Interviewer: One arginine near the C-terminal end of this target looks hard to ignore. What sits around it in the starting complex? For reference, the target is 9716_t:CDS:1, from Glomeraceae, and the binder is a minibinder of 72 residues.
Target: MKLAATALTTILYVLATHKDVQRKARDEILRVLGDILTPTIDQQRELKYLNMVIKENLRLYPPKSCILPKTPIAINIYGIHHSPKYWKDPEEFIPGRFENENDEKREQYTWLTFGSGTRTCLGNNFSLIQQRVMLCALLRKYEVSLPADSIHQDKLHLDHFNSTLTRIQSLHLIFKRRTE
Starting binder: DKKAILTIEPDPADGKVNIEVEAKNVNFDEEEKEDYIELILALILFMVDDMSDEEYEEAKKYLKDIFDKASN

Here is the predicted structure of the unmutated complex.
């Protein structure tokens, strides 16, 4: 288990707390994949909304809070991603931020989950492929929701052990099998 | 009404993941049990980097027991 497990956990949380987002992602999965359960690389590129959901989740909940380069200056990924200087309504989960390449230059320097640059669209990041494949299978057959008594109703409660790592406090998720 | 509650606690510092499953008062048929077991095993495989075949089969047996006991 590594940063991919944390990323999957946070994306399940945002889907559980944003049912309109979950529905729209599922509708896209069904439309693009039809009866195919595991998306091809080309189909993964066609999952535009799901990719926006994944990217917005990684903005809001980067698995690493900070990158420590060889210089004495630490890059505060979490701080940049949550700054109203760079992101409008930074605490809101808004996949649509990435719909149009309107702010492509801003994203190059302000979306730092995988470091600086534009490599987020490349299929060579195994973690993104794993998330897409898992979500395609999961969202087709299950509805994910948050228990009514969850401590995470208003926000996801996180612990930051050190400058680089994030731990999620106990998260209970309901998985309801869809009847079809 | 047919649901399972998963508690997921990944710890990136330890490389450990604590996954707990609760199936509530539902009479699952065999297809439903197989579907939930498949889901949970897929999540475990995603979250656990080095699971041996023996660990996988042990987890599968554990999950079967949980869902068998959830039914009347």
């Amino acid at each position: 288990m590594k940063l991919a497990a944390t990323a999957l956990t946070t994306i399940l949380y945002v889907l559980a707390t944003h049912k309109d987002v979950q529905r729209k992602a599922r509708d896209e999965i069904l439309r693009v994949l039809g009866d195919i359960l595991t998306p091809t690389i080309d189909q993964q590129r066609e999952l535009k909304y799901l990719n926006m959901v994944i990217k917005e989740n990684l903005r809001l909940y980067p698995p690493k809070s900070c990158i420590l380069p060889k210089t004495p200056i630490a890059i505060n990924i979490y701080g940049i991603h949550h700054s109203p200087k760079y992101w409008k309504d930074p605490e809101e989960f808004i996949p649509g931020r990435f719909e149009n390449e309107n702010d492509e230059k801003r994203e190059q320097y302000t979306w730092l989950t995988f470091g600086s640059g534009t490599r987020t669209c490349l299929g060579n990041n195994f973690s993104l492929i794993q998330q897409r494949v898992m979500l395609c299978a999961l969202l087709r057959k299950y509805e994910v929701s948050l228990p009514a008594d969850s401590i995470h109703q208003d926000k996801l409660h996180l612990d930051h052990f050190n400058s680089t790592l994030t731990r999620i406090q106990s998260l209970h998720l309901i998985f309801k099998r869809r009847t079809e | 009404d047919k649901k399972a509650i998963l508690t997921i606690e990944p710890d990136p510092a330890d490389g450990k993941v604590n996954i707990e499953v609760e199936a509530k008062n539902v009479n699952f048929d065999e297809e439903e049990k197989e579907d939930y077991i498949e889901l949970i095993l897929a999540l475990i495989l995603f979250m656990v980097d080095d699971m041996s075949d023996e660990e996988y089969e042990e987890a599968k047996k554990y999950l079967k027991d949980i869902f068998d006991k959830a039914s009347n």

Designer: That is the target's Arg177, on an edge strand. The binder's first helix sets three acids against it: Glu31 and Asp35 form salt bridges, and Glu32 lies against it. Binder Tyr36 covers it too, and its side chain hydrogen-bonds to the backbone of target Phe175 and Arg177. Beside the helix, the binder's first strand pairs with the target strand running from Leu171 to Phe175. All of this is computed, not measured: the structures are modelled, and each mutation is judged by comparing predicted interfaces. Whether any of these designs really binds is unknown.

Interviewer: Start with M47L. Met47 is on the binder's helix, against the target's Ala5 and Leu8. How does the M47L mutant stack up against the parent on predicted binding?

Designer: Behind it, so the parent stays as it is. The model gives no reliable placement for Leu47. Both side chains are greasy, so polarity isn't the issue; perhaps leucine's stubbier shape fills the spot less well.

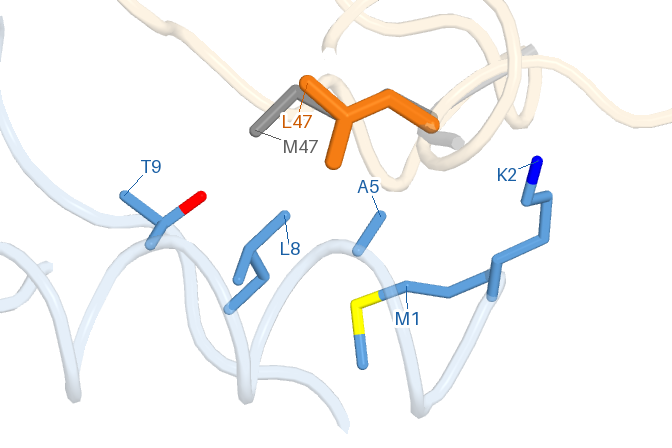
Close-up of M47L, with the old side chain gray, the new one orange, and the target's Met1, Lys2, Ala5, Leu8 and Thr9 blue. Only one of the repeated predictions is pictured each time, with dashes for its possible hydrogen bonds; the description keeps to bonds found in a majority of the models.

Interviewer: Next, D1A, K2Q and D35N together. Asp1 and Lys2 only graze the end of the target strand. Asp35 bridges target Lys141 and Arg177, and its backbone hydrogen-bonds to Tyr142. If I introduce all three, does predicted binding go down?

Designer: Yes, it drops a long way, and the parent is unchanged. The new side chains can't be placed with confidence. A plausible reason is that D35N removes a negative charge facing two positive residues, but the three mutations aren't separated.

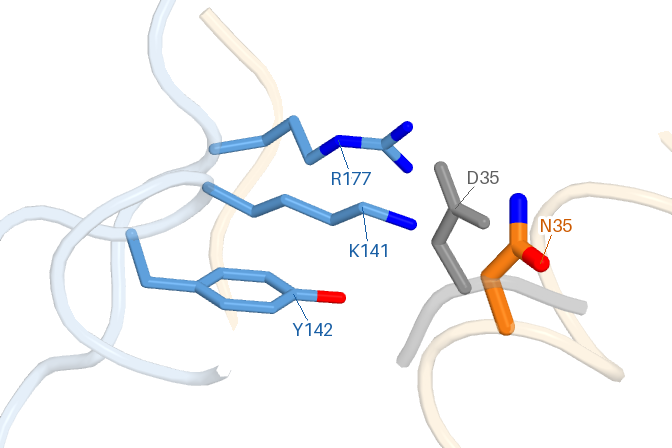
Close-up of D35N, with the target's Lys141, Tyr142 and Arg177.

Interviewer: Now E32D with D49N. Glu32 lies against target Arg177, and Asp49, in the loop after the helix, forms a salt bridge with target Lys2. Is this mutant predicted to be better, worse or the same as the parent?

Designer: Much worse, so neither mutation is kept. Again the mutant's contacts can't be read. Asn49 has no charge to offer Lys2, which may hurt, though E32D also shortens an acid near Arg177 and could share the blame.

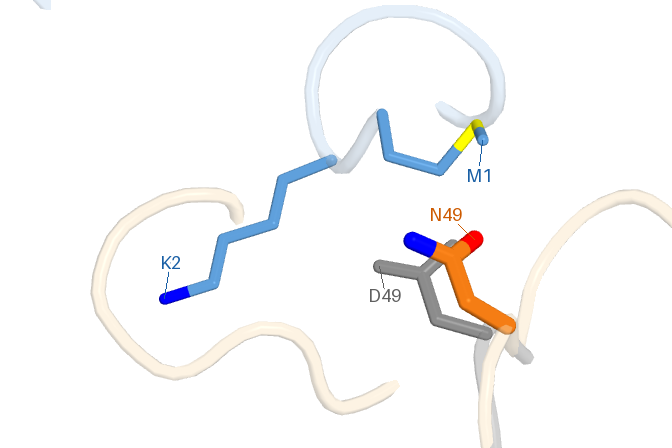
Close-up of D49N, with the target's Met1 and Lys2.

Interviewer: To the first strand: K3L and A4M. Lys3 rests against target Ile174 and Lys176, while Ala4 pairs backbone to backbone with Phe175. How does this mutant compare with the parent in the predictions?

Designer: It falls behind, and the parent stands. No dependable pose shows what Leu3 or Met4 touches. One possibility is that methionine is too bulky where a small alanine sits in the strand pairing. The pair isn't split, so that remains a guess.

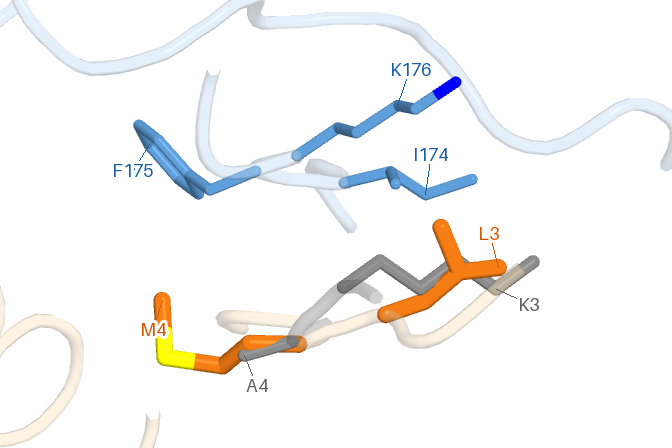
Close-up of K3L and A4M, with the target's Ile174, Phe175 and Lys176.

Interviewer: Then P12E, M47L and D49P. Pro12 touches target Leu165, Met47 covers Ala5 and Leu8, and Asp49 bridges Lys2. Does predicted binding go down with these three?

Designer: Yes, it drops, and all three are set aside. The modelled placement is too uncertain to list new contacts. M47L is already unfavorable by itself, and D49P also discards the charge facing Lys2, so the result says little about Glu12.

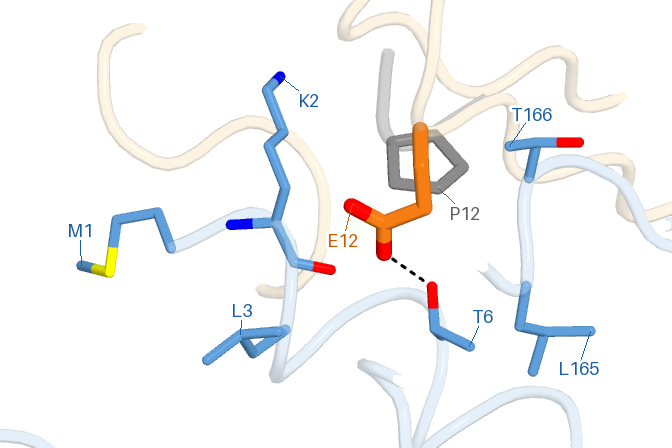
Close-up of P12E, with the target's Met1, Lys2, Leu3, Thr6, Leu165 and Thr166.

Interviewer: A4I and L6F next. Ala4 pairs with Phe175 through its backbone. Leu6 does the same with Leu173, and its side chain covers Phe175. Better, worse or the same, by prediction?

Designer: Much worse, and the parent carries on. Where Ile4 and Phe6 end up is unclear. Both are larger than what they replace, so crowding along the paired strands is a reasonable suspicion, without saying which one matters more.

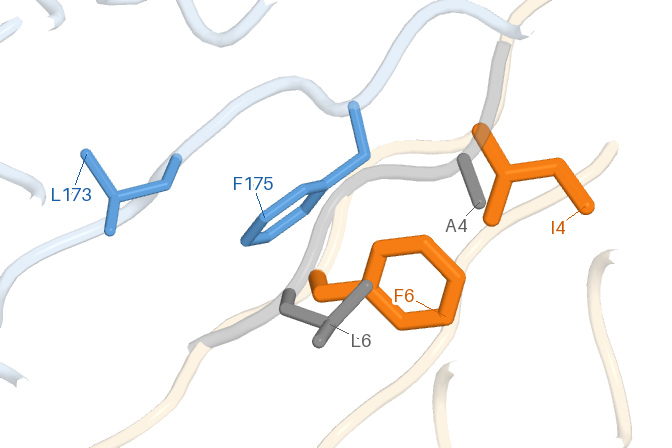
Close-up of A4I and L6F, with the target's Leu173 and Phe175.

Interviewer: Consider K2D, T7E and D11Q. Lys2 makes only slight contact with the target strand, Thr7 hydrogen-bonds to His172 and sits against it, and Asp11 forms a salt bridge with Arg167. Where does this mutant land against the parent?

Designer: Behind it, in the predictions, so nothing changes in the parent. The new contacts are unresolved. Gln11 is neutral, so the charge pairing with Arg167 is presumably lost, but K2D and T7E alter charges as well and can't be excluded.

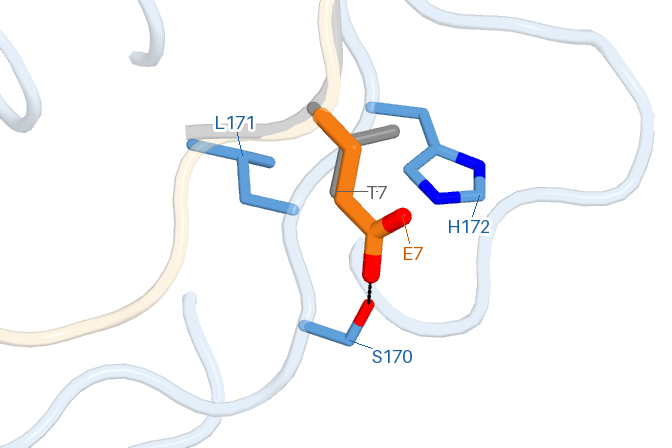
Close-up of T7E, with the target's Ser170, Leu171 and His172.

Interviewer: I8H comes with G15N. Ile8 pairs backbone to backbone with target Leu171, and Gly15, on the second strand, just reaches Met1. If I introduce both, does predicted binding go down?

Designer: Yes, it goes down, and the parent keeps Ile8 and Gly15. The model doesn't settle either new side chain. Histidine is more polar than isoleucine, which may suit this strand position poorly; G15N is untested alone.

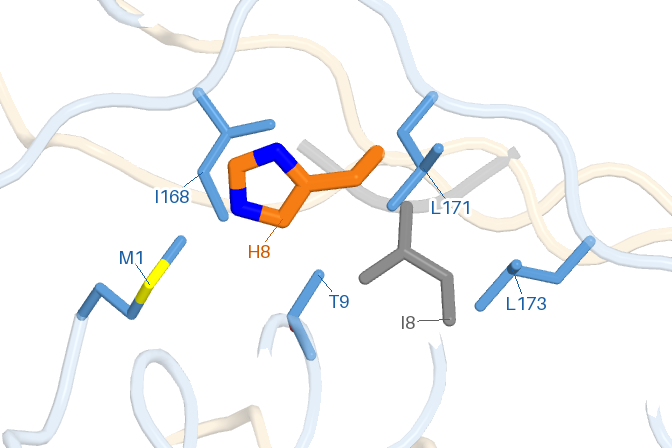
Close-up of I8H, with the target's Met1, Thr9, Ile168, Leu171 and Leu173.

Interviewer: P12H, A13I and Y36V. Pro12 touches Leu165, and Ala13 has a faint contact with Phe161. Tyr36 covers Tyr142, Phe175 and Arg177, with its side chain bonded to the backbone of the last two. Is the mutant expected to be better, worse or the same?

Designer: Much worse, so the parent remains. There is no trustworthy view of the new contacts. Valine has neither an aromatic ring nor a hydroxyl, so Y36V likely gives up much of that coverage and hydrogen bonding, though it has two companions here.

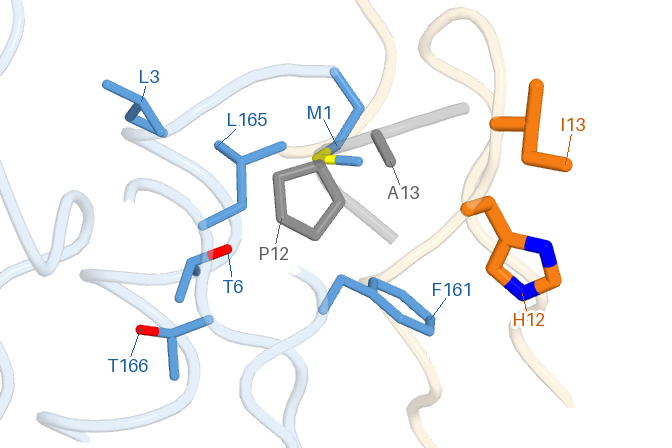
Close-up of P12H and A13I, laid onto the earlier design's pose, with the target's Met1, Leu3, Thr6, Phe161, Leu165 and Thr166.

Interviewer: A13G and A42R. Ala13 still has only that faint contact with Phe161, and Ala42, on the helix, scarcely reaches Met134. How does this mutant stack up on predicted binding?

Designer: Ahead of the parent. Both mutations are carried forward, so the parent now has Gly13 and Arg42. Gly13 touches Phe161 as lightly as before, while Arg42 lies firmly against Met134. The longer side chain probably covers more of that methionine, but the pair isn't separated.

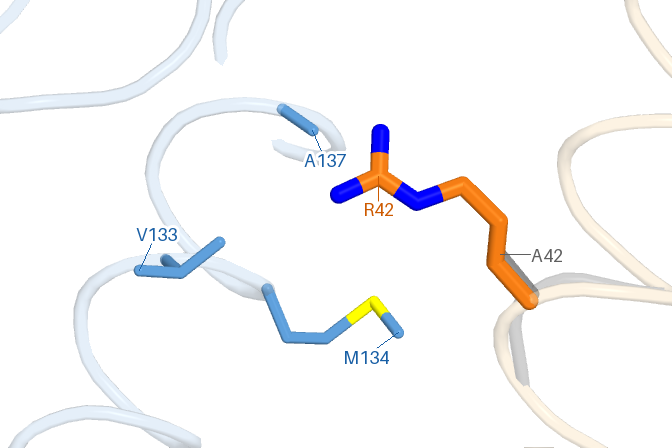
Close-up of A42R, with the target's Val133, Met134 and Ala137.

Interviewer: On that parent, P12I alone. Pro12 now touches Leu165 and Arg167. Does predicted binding go down?

Designer: No, it goes up, and Ile12 joins the parent. Oddly, Ile12 keeps no steady contact with the target, while neighboring Pro10 gains one with Ile168. Those changes don't really explain the gain. With a single mutation, at least the credit is clear.

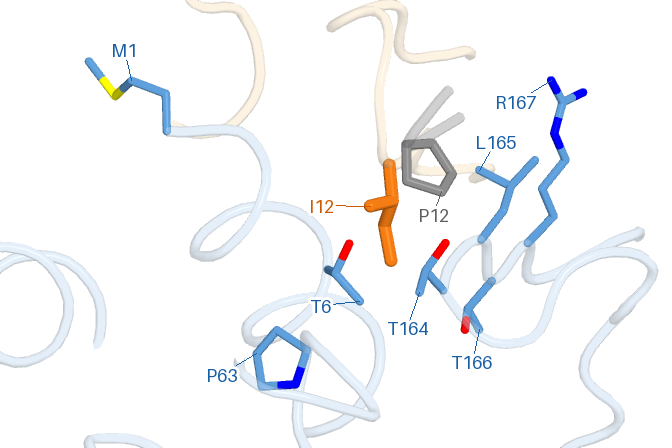
Close-up of P12I, with the target's Met1, Thr6, Pro63, Thr164, Leu165, Thr166 and Arg167.

Interviewer: P10L with F46I. Pro10 touches Ala5, Thr6, Thr9 and Ile168. Phe46 covers Ala4, Leu8, Gln130, Gln131 and Met134. Better, worse or the same?

Designer: Worse, by prediction, and the parent keeps Pro10 and Phe46. Leu10 gains a backbone-to-backbone hydrogen bond with Ile168 but leaves Ala5 and Thr6. Ile46 leaves Ala4 and Gln131. With gains and losses mixed, the contacts don't settle the cause.

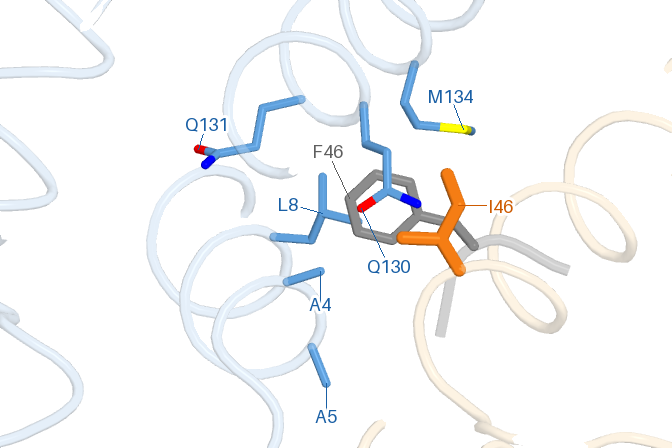
Close-up of F46I, with the target's Ala4, Ala5, Leu8, Gln130, Gln131 and Met134.

Interviewer: K3Y, P10L and I12E. Lys3 touches Ile174, Pro10 has the contacts just described, and Ile12 has none that hold. How does this mutant compare?

Designer: It is predicted to be ahead, and all three enter the parent. Tyr3 covers Ile174 and Lys176. Leu10 touches Met1, Thr6, Thr9 and Ile168, and pairs with Ile168's backbone. Glu12 hydrogen-bonds to Thr6 and to Thr166's backbone, and its own backbone pairs with Thr166. A polar side chain plausibly suits those threonines, but the gain belongs to the trio. Elsewhere, the backbones of Leu45 and Met47 now bond to target Lys2, while Tyr36 loses its contact with Phe175.

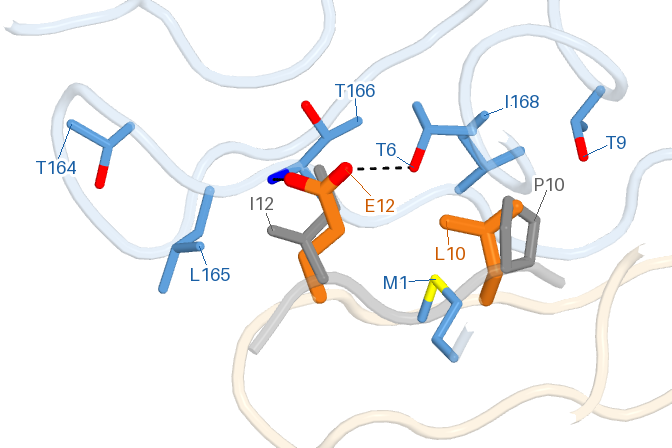
Close-up of P10L and I12E, with the target's Met1, Thr6, Thr9, Thr164, Leu165, Thr166 and Ile168.

Interviewer: L6T, by itself. Leu6 pairs with Leu173 and covers Phe175. If I introduce it, does predicted binding go down?

Designer: Yes, it falls sharply, and Leu6 stays. Thr6 keeps both the backbone pairing and some contact with Phe175. Farther off, the hydrogen bonds from Leu45 and Met47 to Lys2, and from Asp49 to Met1's backbone, disappear. Threonine is smaller and more polar, so it probably makes a poorer greasy cover for Phe175.

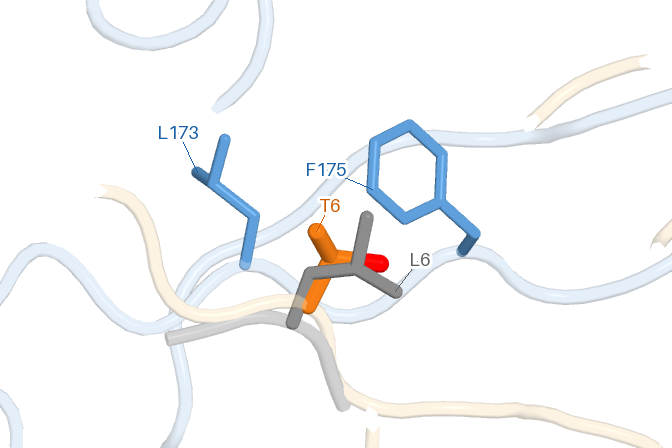
Close-up of L6T, with the target's Leu173 and Phe175.

Interviewer: L10M, E12D and L43F. Leu10 and Glu12 hold the contacts gained with the present parent, and Leu43 rests against Met134. Is this mutant better, worse or the same?

Designer: Worse, in the predictions, so the parent is untouched. Met10 keeps the Ile168 pairing and swaps Met1 for Ala5. Phe43 adds Leu8 and Leu12 to Met134. Asp12 still pairs with Thr166's backbone but loses its hydrogen bond to Thr6. Aspartate is shorter than glutamate and may not reach, though the three aren't tested apart.

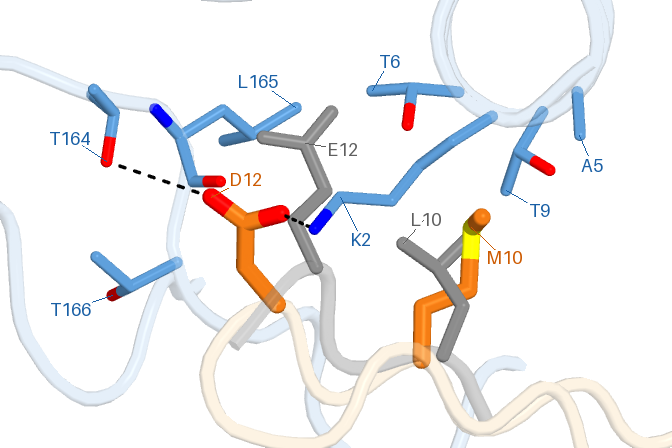
Close-up of L10M and E12D, with the target's Lys2, Ala5, Thr6, Thr9, Thr164, Leu165 and Thr166.

Interviewer: E9D, D14T and F46I. Glu9 touches Gln169, Asp14 has no lasting contact, and Phe46 covers Ala4, Leu8, Gln130, Gln131 and Met134. Where does this one land?

Designer: Ahead of the parent, by prediction, and all three are carried forward. Asp9's side chain hydrogen-bonds to Ser170's backbone. Thr14 still touches nothing steadily. Ile46 keeps Ala4, Leu8 and Met134 but drops both glutamines. The new bond at Asp9 may help, yet the trio shares the credit. F46I also appears in the losing pair with P10L, so its value may depend on its surroundings.

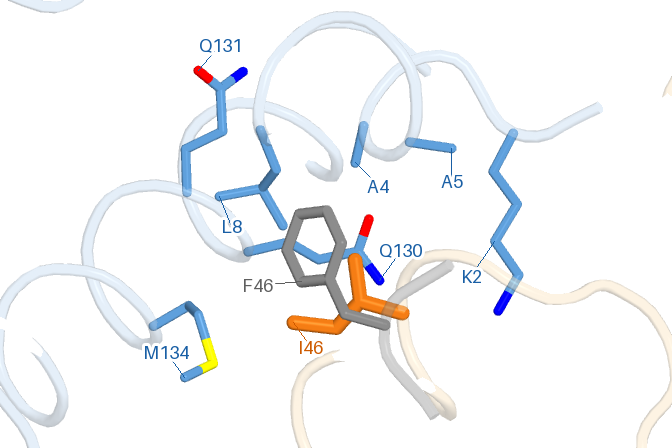
Close-up of F46I, with the target's Lys2, Ala4, Ala5, Leu8, Gln130, Gln131 and Met134.

Interviewer: D1E with L10K. Asp1 forms a salt bridge with Lys176. Leu10 covers Met1, Ala5 and Thr6 and pairs with Ile168. Does predicted binding go down?

Designer: Yes, by a wide margin, and the parent keeps Asp1 and Leu10. Glu1 retains the salt bridge. Lys10 bonds to Leu165's backbone and lies near Thr166 and Arg167, losing Leu10's former contacts, and Asp11 loses its bridge to Arg167. A positive lysine beside that arginine is a likely problem, although the pair isn't split.

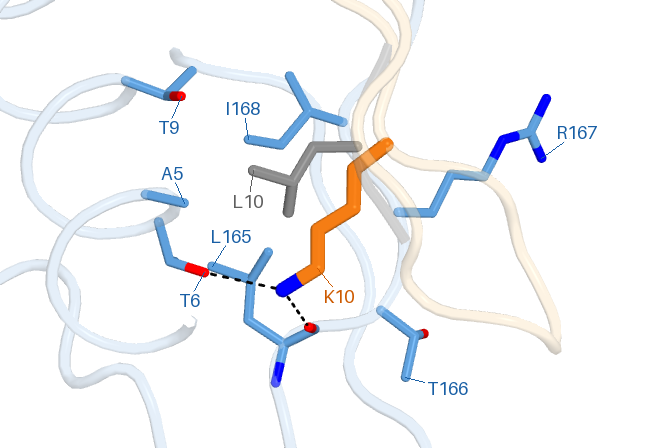
Close-up of L10K, with the target's Ala5, Thr6, Thr9, Leu165, Thr166, Arg167 and Ile168.

Interviewer: So which design stands as the overall best?

Designer: The parent that gains E9D, D14T and F46I. Relative to the start it carries K3Y, E9D, P10L, P12E, A13G, D14T, A42R and F46I, and it is predicted to be far better than the start.
Final binder: DKYAILTIDLDEGTGKVNIEVEAKNVNFDEEEKEDYIELILRLILIMVDDMSDEEYEEAKKYLKDIFDKASN

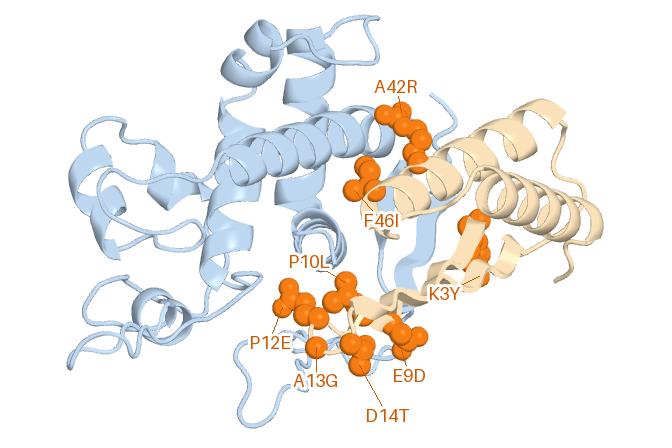
The whole final complex, with the target pale blue, the binder pale orange, and the side chains that differ from the start as orange spheres.

Interviewer: What does this target want from a binder?

Designer: The predictions favor a first strand that pairs with the target from Ile168 to Phe175. Leu6 should stay greasy: L6T alone is costly. Ala4 probably wants to stay small, since both larger replacements lose, though always with a partner. Leucine at 10 appears in a winning group, while lysine there comes with a heavy loss.

On the helix, keep the acids at 31, 32 and 35 facing Arg177, with Asp35 also serving Lys141, and keep Tyr36 as an aromatic with a hydroxyl. Acids at 11 and 49 look worth holding near Arg167 and the target's first residues. The evidence for these acids and the tyrosine comes from combined mutations or from contacts alone. Met47 is firmer, because M47L loses by itself.

Arg42 against Met134 and Tyr3 beside Ile174 and Lys176 both arrive in winning groups. Position 12 is subtler: isoleucine beats proline alone, and glutamate then wins in company, despite an earlier loss alongside M47L and D49P. Position 46 accepts isoleucine in one setting and not in another. So avoid bulk at 4, polarity at 6, positive charge at 10 and neutralized acids facing the target's lysines and arginines, and treat all of it as prediction until someone measures binding.